Mutating an antibody Fv against a cupin barrel

This site on Cupin 2, conserved barrel domain protein, poses a mixed chemical problem. Its strands carry nonpolar side chains among polar and charged ones, and its loops are rich in serine and threonine. A binder has to cover the oily surface while compensating the polar groups it takes away from water.

Target sequence: MNATTFLDLAEQVTIPEDGTISRTLYQDSGLKVVVFGFAAGQELSEHTSSSPAIMHFIQGEAQVTLGTDRIDARPNTWVHMPAHLPHSIHAKTPVIMLLLLLKGSQ

Starting Fv: VH: EVQLVQSGAEVKKPGSSVKVSCKASGGTFSAYETSWVRQAPGQGLEWMGAIWPLLDSLNYAQKFQGRVTITADESTSTAYMELSSLRSEDTAVYYCARSFPYTIYIAYWGQGTLVTVSS VL: NFMLTQPHSVSESPGKTVTISCTRSSGSIGSNYVQWYQQRPGSAPTTVIYEDSKRLSGVPDRFSGSIDSSSNSASLTISGLKTEDEADYYCQSYDGGQGIAVFGGGTKLTVL

The predicted pose of the binder on its target:
Amino acid sequence: MNATTFLDLAEQVTIPEDGTISRTLYQDSGLKVVVFGFAAGQELSEHTSSSPAIMHFIQGEAQVTLGTDRIDARPNTWVHMPAHLPHSIHAKTPVIMLLLLLKGSQ
Amino acid sequence: EVQLVQSGAEVKKPGSSVKVSCKASGGTFSAYETSWVRQAPGQGLEWMGAIWPLLDSLNYAQKFQGRVTITADESTSTAYMELSSLRSEDTAVYYCARSFPYTIYIAYWGQGTLVTVSS
Amino acid sequence: NFMLTQPHSVSESPGKTVTISCTRSSGSIGSNYVQWYQQRPGSAPTTVIYEDSKRLSGVPDRFSGSIDSSSNSASLTISGLKTEDEADYYCQSYDGGQGIAVFGGGTKLTVL
């Protein structure tokens, strides 16, 4: 069994000039780890997930909706979302965000 | 460009199940939401559910909850919809539809799969 | 949940303009984007308008979408009608709180 290590999460994606990109960094039966790069003005549409999730903002600023709440995310903003909570992201600047999906009954 | 190719027409007996496939080309499959929409003869479009593999997002219309199972296989870029306990009212054309990347808004539709339920 | 109500049918002459309405029963029409689909007889639906007013690539600019918050409705407007525009048209939006899509009942457009 070996550890999976990323010494600099921001270097795992290149934010496109216009648009959004993602990269799955790690996945097993209990955990999926995705890094997103959003150009300024990009959005992740409002949706729900069947898994609880954690968003961790690495770089940039975003408006985030979480159910009926809104927050202004900045570097090191950390959010836990229960399963089925509607949420969306609007990048105000170029954004790098780490998403952890907590899969299964654990 | 983007194409969605669905499996062929099926004739089923009441009480059985059907599984329709939707193979996608173009783009990174997991970045897209795939929706399933049906249309009974002479009727309108009825949303059944959607799956967005990247985000572990899976939602069903309440009407089909418990009878529908939507899955995806990223390695083959194929989504599936399975409907169980079929009744004659389930006779319809079943469409898959694919969003724009990283959004929920439907951009492209499959050709449709006719499922006929008769005794 | 809410419903989207469309007129059952509309008709208009070639070269004229038609508007198809889509009225939301509860909550604001502006709460979620509205999409429009065209379905010709015997064919799969195709996307015409997404995000209220954006046209899918290849859709003629004589197709336009709009929102009217005072009537709580969306509209698809087709100017310069052609016989090839004869089709069924569906509006669609989302109930974001429940993660579900809602379709209008559809409108049959006849070009006389």

Every structure and every effect on binding described here comes from computation, with no experiment behind it. Binder residues are marked heavy or light, and numbering runs sequentially along each chain instead of following an antibody scheme. Each variant is built on the best design so far, called the incumbent, and compared with it.

Problem. Imagine a binder that differs from the starting Fv only by heavy L54W/T103H. How would its affinity compare?

Solution. Predicted affinity is far lower, and no reliable bound arrangement emerges. Originally, heavy L54 rests against target V34 and F36 while its backbone hydrogen-bonds to target K32, and heavy T103 only grazes target S45. Tryptophan may be too bulky here, but the effects of the two mutations cannot be separated.

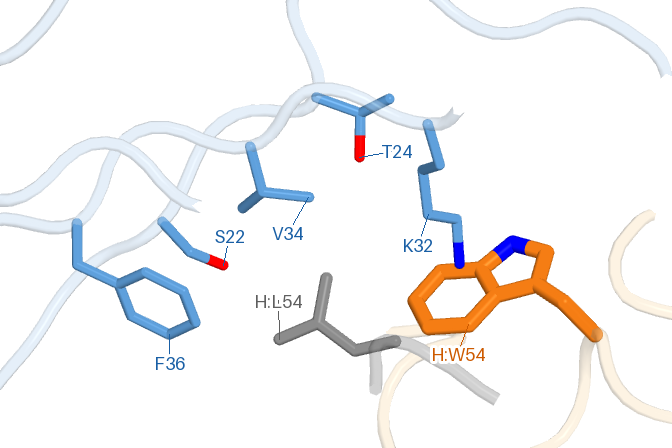
Heavy L54W, overlaid on the earlier design's pose near target K32, V34 and F36, with the old side chain gray, the new one orange and target residues blue. Throughout, dashed lines are the polar contacts of just the one model drawn; the discussion ignores those that don't recur across predictions.

Problem. Does the heavy S57I variant retain less affinity than the incumbent?

Solution. Yes, it is predicted to retain less. The serine hydrogen-bonds to the backbone of target T48, whereas isoleucine, having no hydroxyl, lies against target H47 and S49. Some contacts appear elsewhere, but heavy L55 and D56 lose their backbone bonds to target S49. This loop seems to prefer a small polar partner, and serine stays.

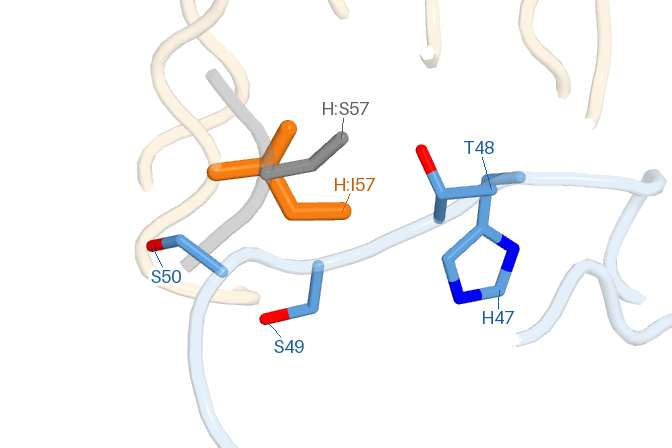
Heavy S57I beside target H47, T48, S49 and S50.

Problem. Assess whether light N32R damages binding to the target.

Solution. It doesn't; predicted binding improves. In CDR-L1, asparagine hardly reaches target E46. The longer, positively charged arginine forms a salt bridge with that loop glutamate, which probably accounts for the gain. This variant becomes the incumbent.

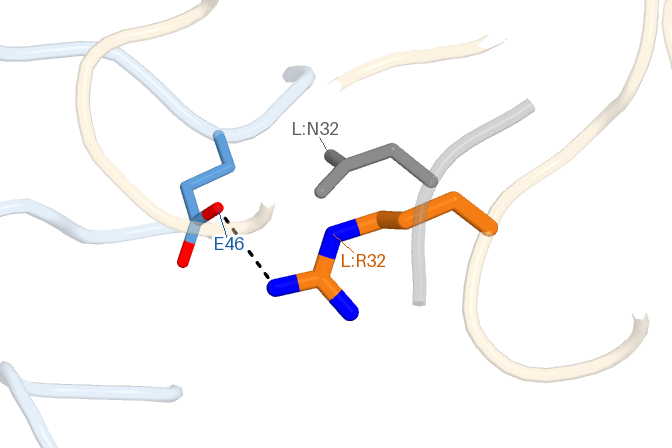
Light N32R with target E46.

Problem. Suppose the incumbent acquires heavy Y32A/light Q98R. How would its affinity compare?

Solution. Computed affinity is higher, and both mutations are carried forward. Neither position, in CDR-H1 and CDR-L3 respectively, touches the target consistently before or after. Elsewhere, heavy W52 gains contact with target S45, while heavy Y102 meets target L44 and forms a backbone-to-backbone hydrogen bond with target S45. The benefit may be indirect, and neither mutation can be credited alone.

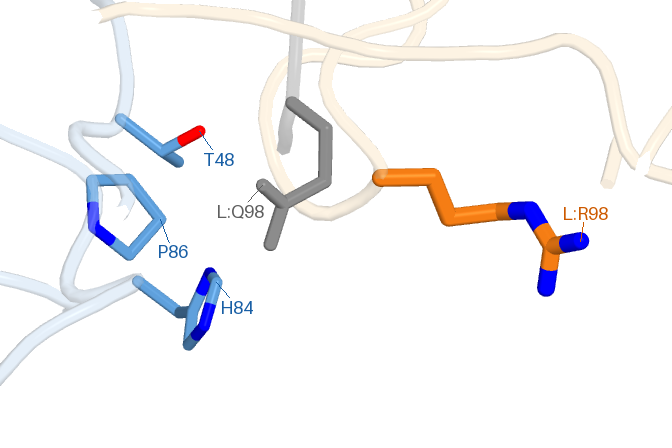
Light Q98R with target T48, H84 and P86.

Problem. Does the light I100Y variant retain less affinity than the incumbent?

Solution. No, its modelled affinity is about the same. Neither isoleucine nor tyrosine makes a lasting target contact from this CDR-L3 position, so the ring and hydroxyl apparently have nothing to engage. The incumbent stands.

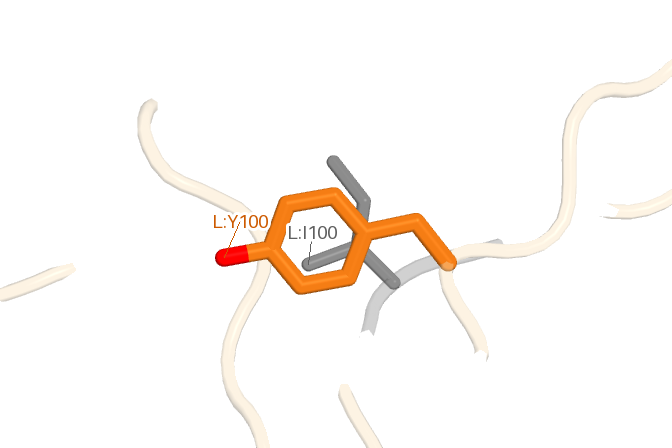
Light I100Y, with no target residue near enough to draw.

Problem. Assess whether light G97R damages binding.

Solution. It doesn't; predicted binding is stable. This CDR-L3 glycine brushes target P86, and arginine brushes target T68 as well. The added charge finds no salt bridge, and such glancing contact seems to offer little. The mutation is not kept.

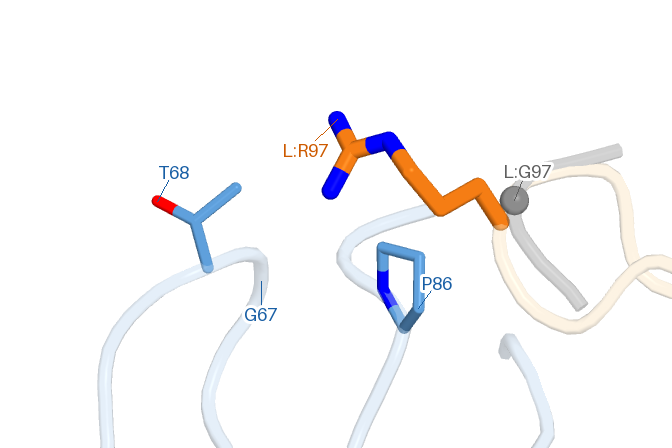
Light G97R near target G67, T68 and P86.

Problem. Imagine changing the incumbent only by heavy Y102K. How would affinity compare?

Solution. It is predicted to be far lower, with no dependable placement on the target. From CDR-H3, the tyrosine lies across target T20, I21, S22, F36 and L44. It also hydrogen-bonds to the side chain and backbone of target S22 and the backbone of target S45. A flexible, charged lysine is probably a poor substitute for a broad ring on these strands.

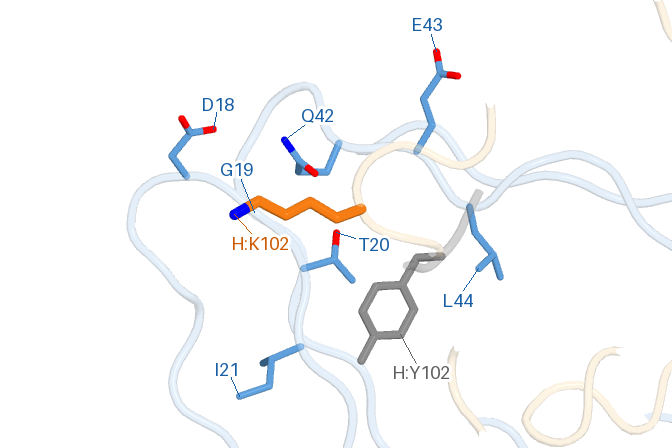
Heavy Y102K, overlaid on the earlier design's pose near target T20, I21, E43 and L44.

Problem. Does the heavy Y102N variant retain less affinity than the incumbent?

Solution. Yes, far less by prediction. Of the tyrosine's contacts, asparagine keeps only the one with target T20, and heavy W52 also parts from target S45. Asparagine can form hydrogen bonds, but it appears too short to make these ones or to cover the nonpolar surface.

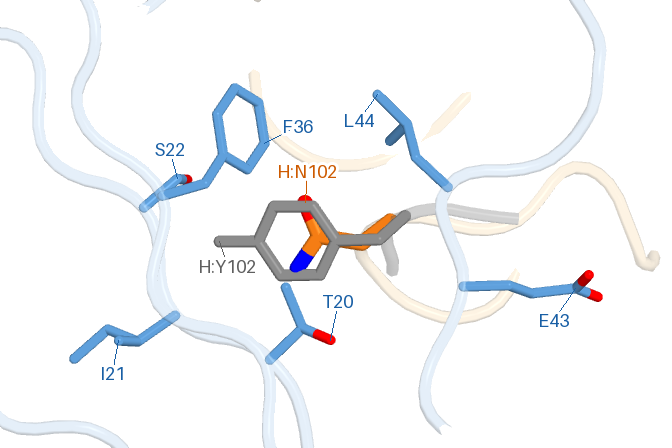
Heavy Y102N with target T20, I21, S22, F36 and L44.

Problem. Assess whether heavy L55H damages binding.

Solution. It does; modelled binding suffers greatly. This CDR-H2 leucine sits against target L44 and H47, its backbone bonded to target S49. Histidine preserves those contacts, reaches target F36 and hydrogen-bonds to target H47. However, heavy W52 loses target S45, and heavy L54 loses its backbone bond to target K32. A polar ring may be costly to bury here and may unsettle its neighbours.

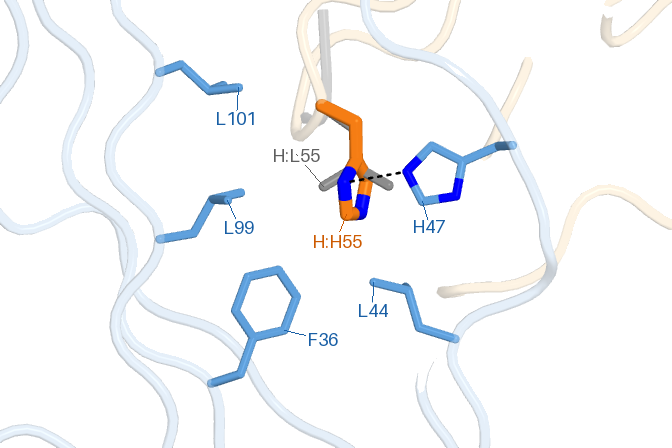
Heavy L55H among target F36, L44, H47, L99 and L101.

Problem. Picture the incumbent with heavy W52S as its only change. How would affinity compare?

Solution. Expected affinity is much lower. The CDR-H2 tryptophan covers target L44, S45 and H47, where strand gives way to loop, while serine holds no stable contact. Losing the large indole surface is the likely cause, and tryptophan stays.

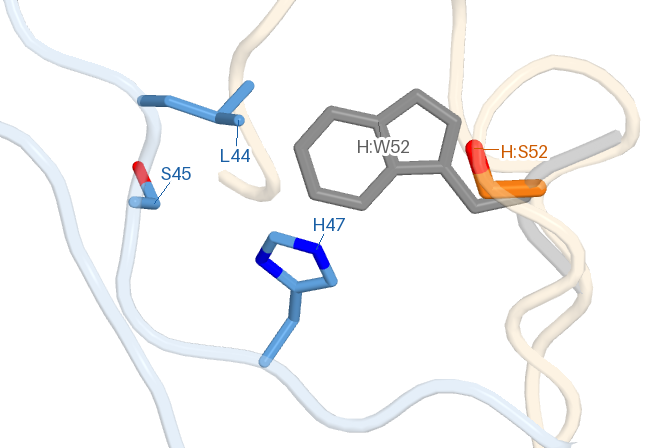
Heavy W52S beside target L44, S45 and H47.

Problem. Does the heavy L55W variant retain less affinity than the incumbent?

Solution. Yes, it is computed to retain much less. Tryptophan keeps the leucine's contacts and adds target F36, H87 and L99. Although other contacts also form, heavy W52 loses target S45, and heavy L54 and D56 lose backbone bonds to target K32 and S49 respectively. As with histidine, fitting a rigid ring here seems to disturb the rest of CDR-H2.

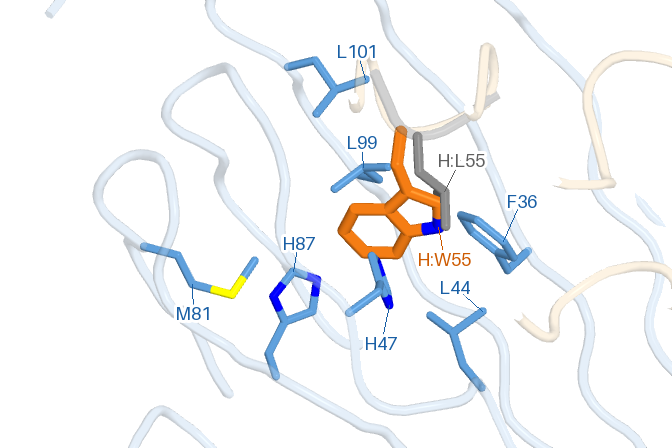
Heavy L55W among target F36, L44, H47, H87 and L99.

Problem. Assess whether heavy L54Y/T103P damages binding.

Solution. It does; predicted binding suffers severely, and the complex is too uncertain to assign new contacts. Tyrosine may crowd target V34 and F36, where leucine fits. Proline, replacing a threonine that merely skims target S45, may constrain the CDR-H3 backbone. Either or both could be responsible, and neither is kept.

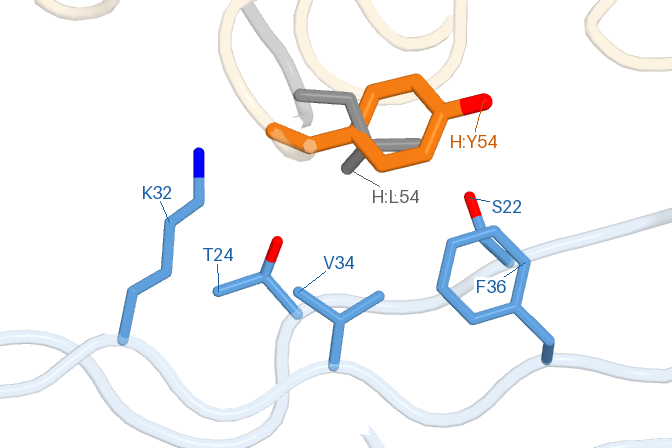
Heavy L54Y with target S22, T24, K32, V34 and F36.

Problem. Imagine a variant that differs from the incumbent by heavy L54F alone. How would its affinity compare?

Solution. Predicted affinity is far lower. Phenylalanine retains the leucine's contacts and also presses against target S22 and K32, but heavy P53 loses its backbone bond to target K32 and heavy W52 loses target S45. This single mutation suggests limited room at heavy position 54, consistent with the paired tryptophan and tyrosine variants.

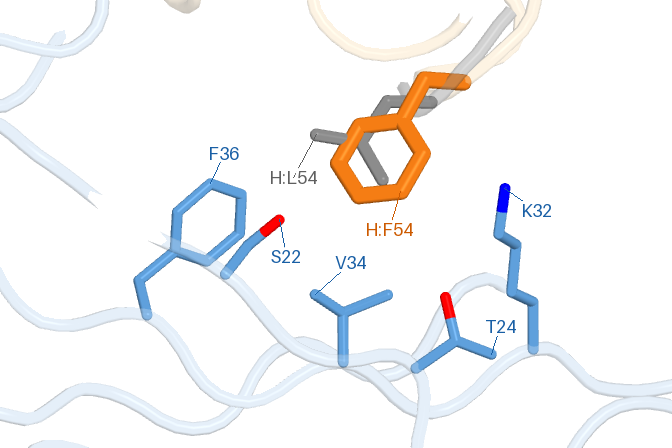
Heavy L54F near target S22, K32, V34 and F36.

Problem. Does the heavy D56L variant retain less affinity than the incumbent?

Solution. No, it is predicted to retain about the same. Leucine gives up the aspartate's hydrogen bond to target S51, but keeps the backbone bonds to target S49 and S50, stays against target L101 and adds contact with target K103. The backbone may matter most here, or the new packing may offset the lost bond. Aspartate stays.

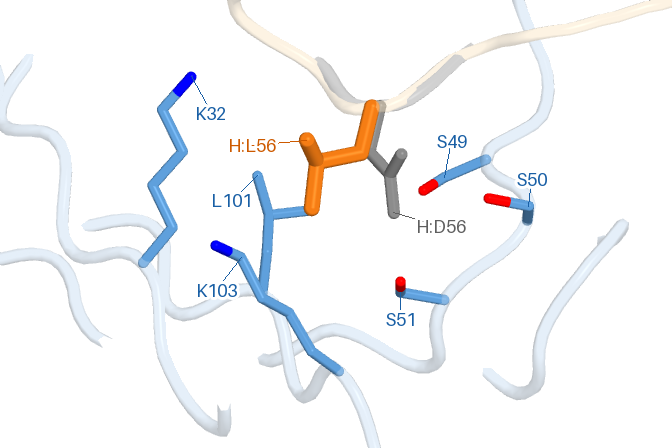
Heavy D56L with target S49, S50, S51, L101 and K103.

Problem. Assess whether heavy E33R damages binding.

Solution. It doesn't; computed binding improves, and the variant becomes the incumbent. Neither glutamate nor arginine at this CDR-H1 position steadily touches the target, although light R98 now settles against target T48. The charge reversal may act through electrostatics or loop positioning, but direct contacts at the mutated position do not explain the gain.

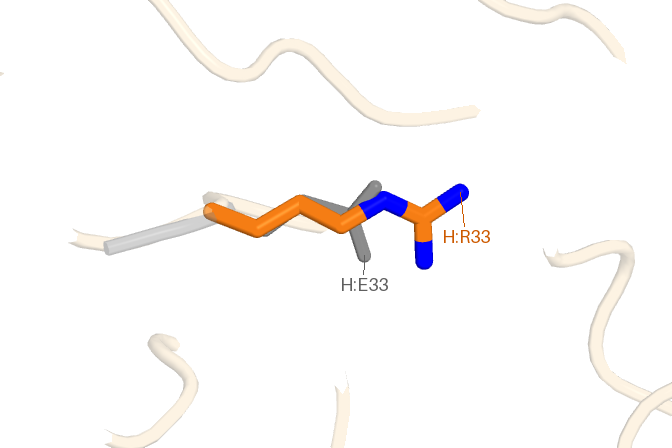
Heavy E33R, with no target residue close enough to show.

Problem. Suppose the incumbent acquires heavy Y102R/light R32S. How would its affinity compare?

Solution. Modelled affinity is far lower. Heavy R102 still reaches target T20, I21, S22, L44 and S45, but loses target F36 and the bond to the backbone of target S22. Light S32 gives up the salt bridge to target E46. Other losses include the bridge from heavy D56 to target K32, and light E51 approaches the like-charged target E43. Both mutations plausibly contribute, in unknown shares, and neither is kept.

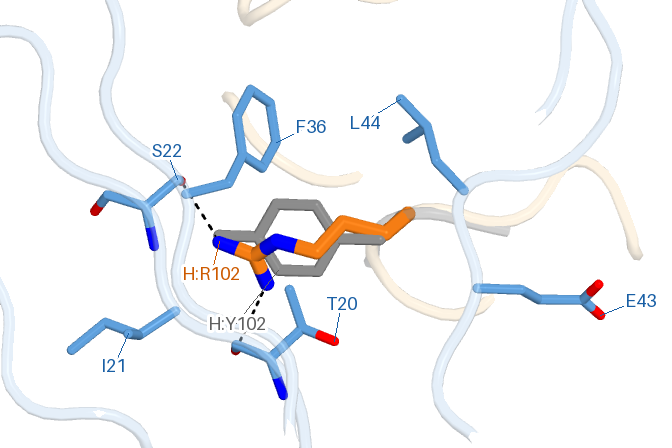
Heavy Y102R with target T20, I21, S22, F36 and L44.

Problem. With heavy R33 now in place, does the heavy L54F variant retain less affinity than the incumbent?

Solution. Yes, it is again predicted to retain far less. The ring adds packing against target S22 and K32 to the leucine's contacts, but target K32 loses both its hydrogen bond to heavy P53 and its salt bridge to heavy D56. Crowding around this lysine is a plausible cause in both backgrounds, and leucine stays.

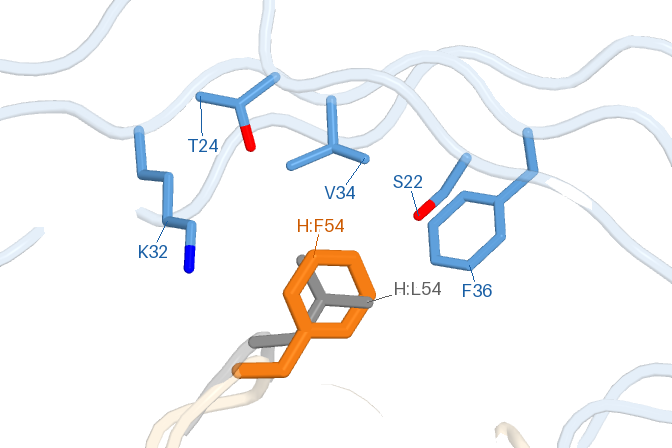
Heavy L54F beside target S22, T24, K32, V34 and F36.

The best design overall carries heavy Y32A/E33R and light N32R/Q98R. It is predicted to bind far better than the starting Fv, and its interface is modelled with confidence.

Final Fv: VH: EVQLVQSGAEVKKPGSSVKVSCKASGGTFSAARTSWVRQAPGQGLEWMGAIWPLLDSLNYAQKFQGRVTITADESTSTAYMELSSLRSEDTAVYYCARSFPYTIYIAYWGQGTLVTVSS VL: NFMLTQPHSVSESPGKTVTISCTRSSGSIGSRYVQWYQQRPGSAPTTVIYEDSKRLSGVPDRFSGSIDSSSNSASLTISGLKTEDEADYYCQSYDGGRGIAVFGGGTKLTVL

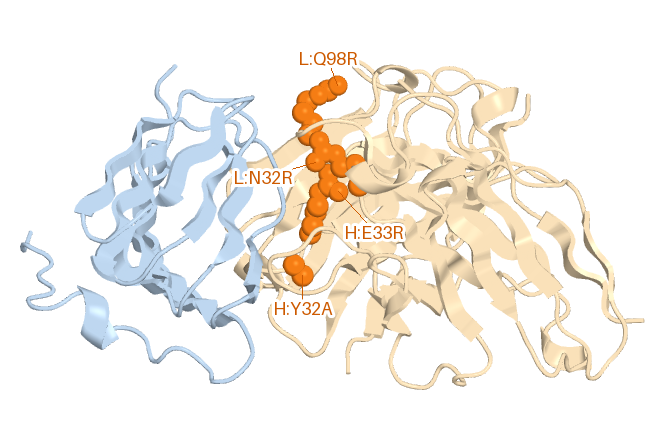
The whole final complex, with the target pale blue, the binder pale orange and side chains that differ from the start as orange spheres.

The predictions favor an interface carried by CDR-H2 and CDR-H3. Heavy W52 supplies a large aromatic face for target L44, S45 and H47, and heavy Y102 combines a ring for the strand surface with hydrogen bonds to target S22. Heavy positions 54 and 55 favor leucine, the first against target V34 and F36 and the second against target L44 and H47. Along the target loop from T48 to S51, the models favor a small hydrogen-bonding side chain at heavy 57 and intact backbone bonds at heavy 56, where aspartate and leucine fare alike.

Around this core, the predictions favor arginine at light 32 to pair with target E46. They also favor arginine at heavy 33 and the combination heavy A32/light R98, for less evident reasons, while the substitutions tried at light 97 and 100 make little difference. The changes to avoid are rings at heavy 54 or 55, small or charged replacements for the core aromatics, and extra packing bought at the cost of hydrogen bonds to target K32, T48 or S49.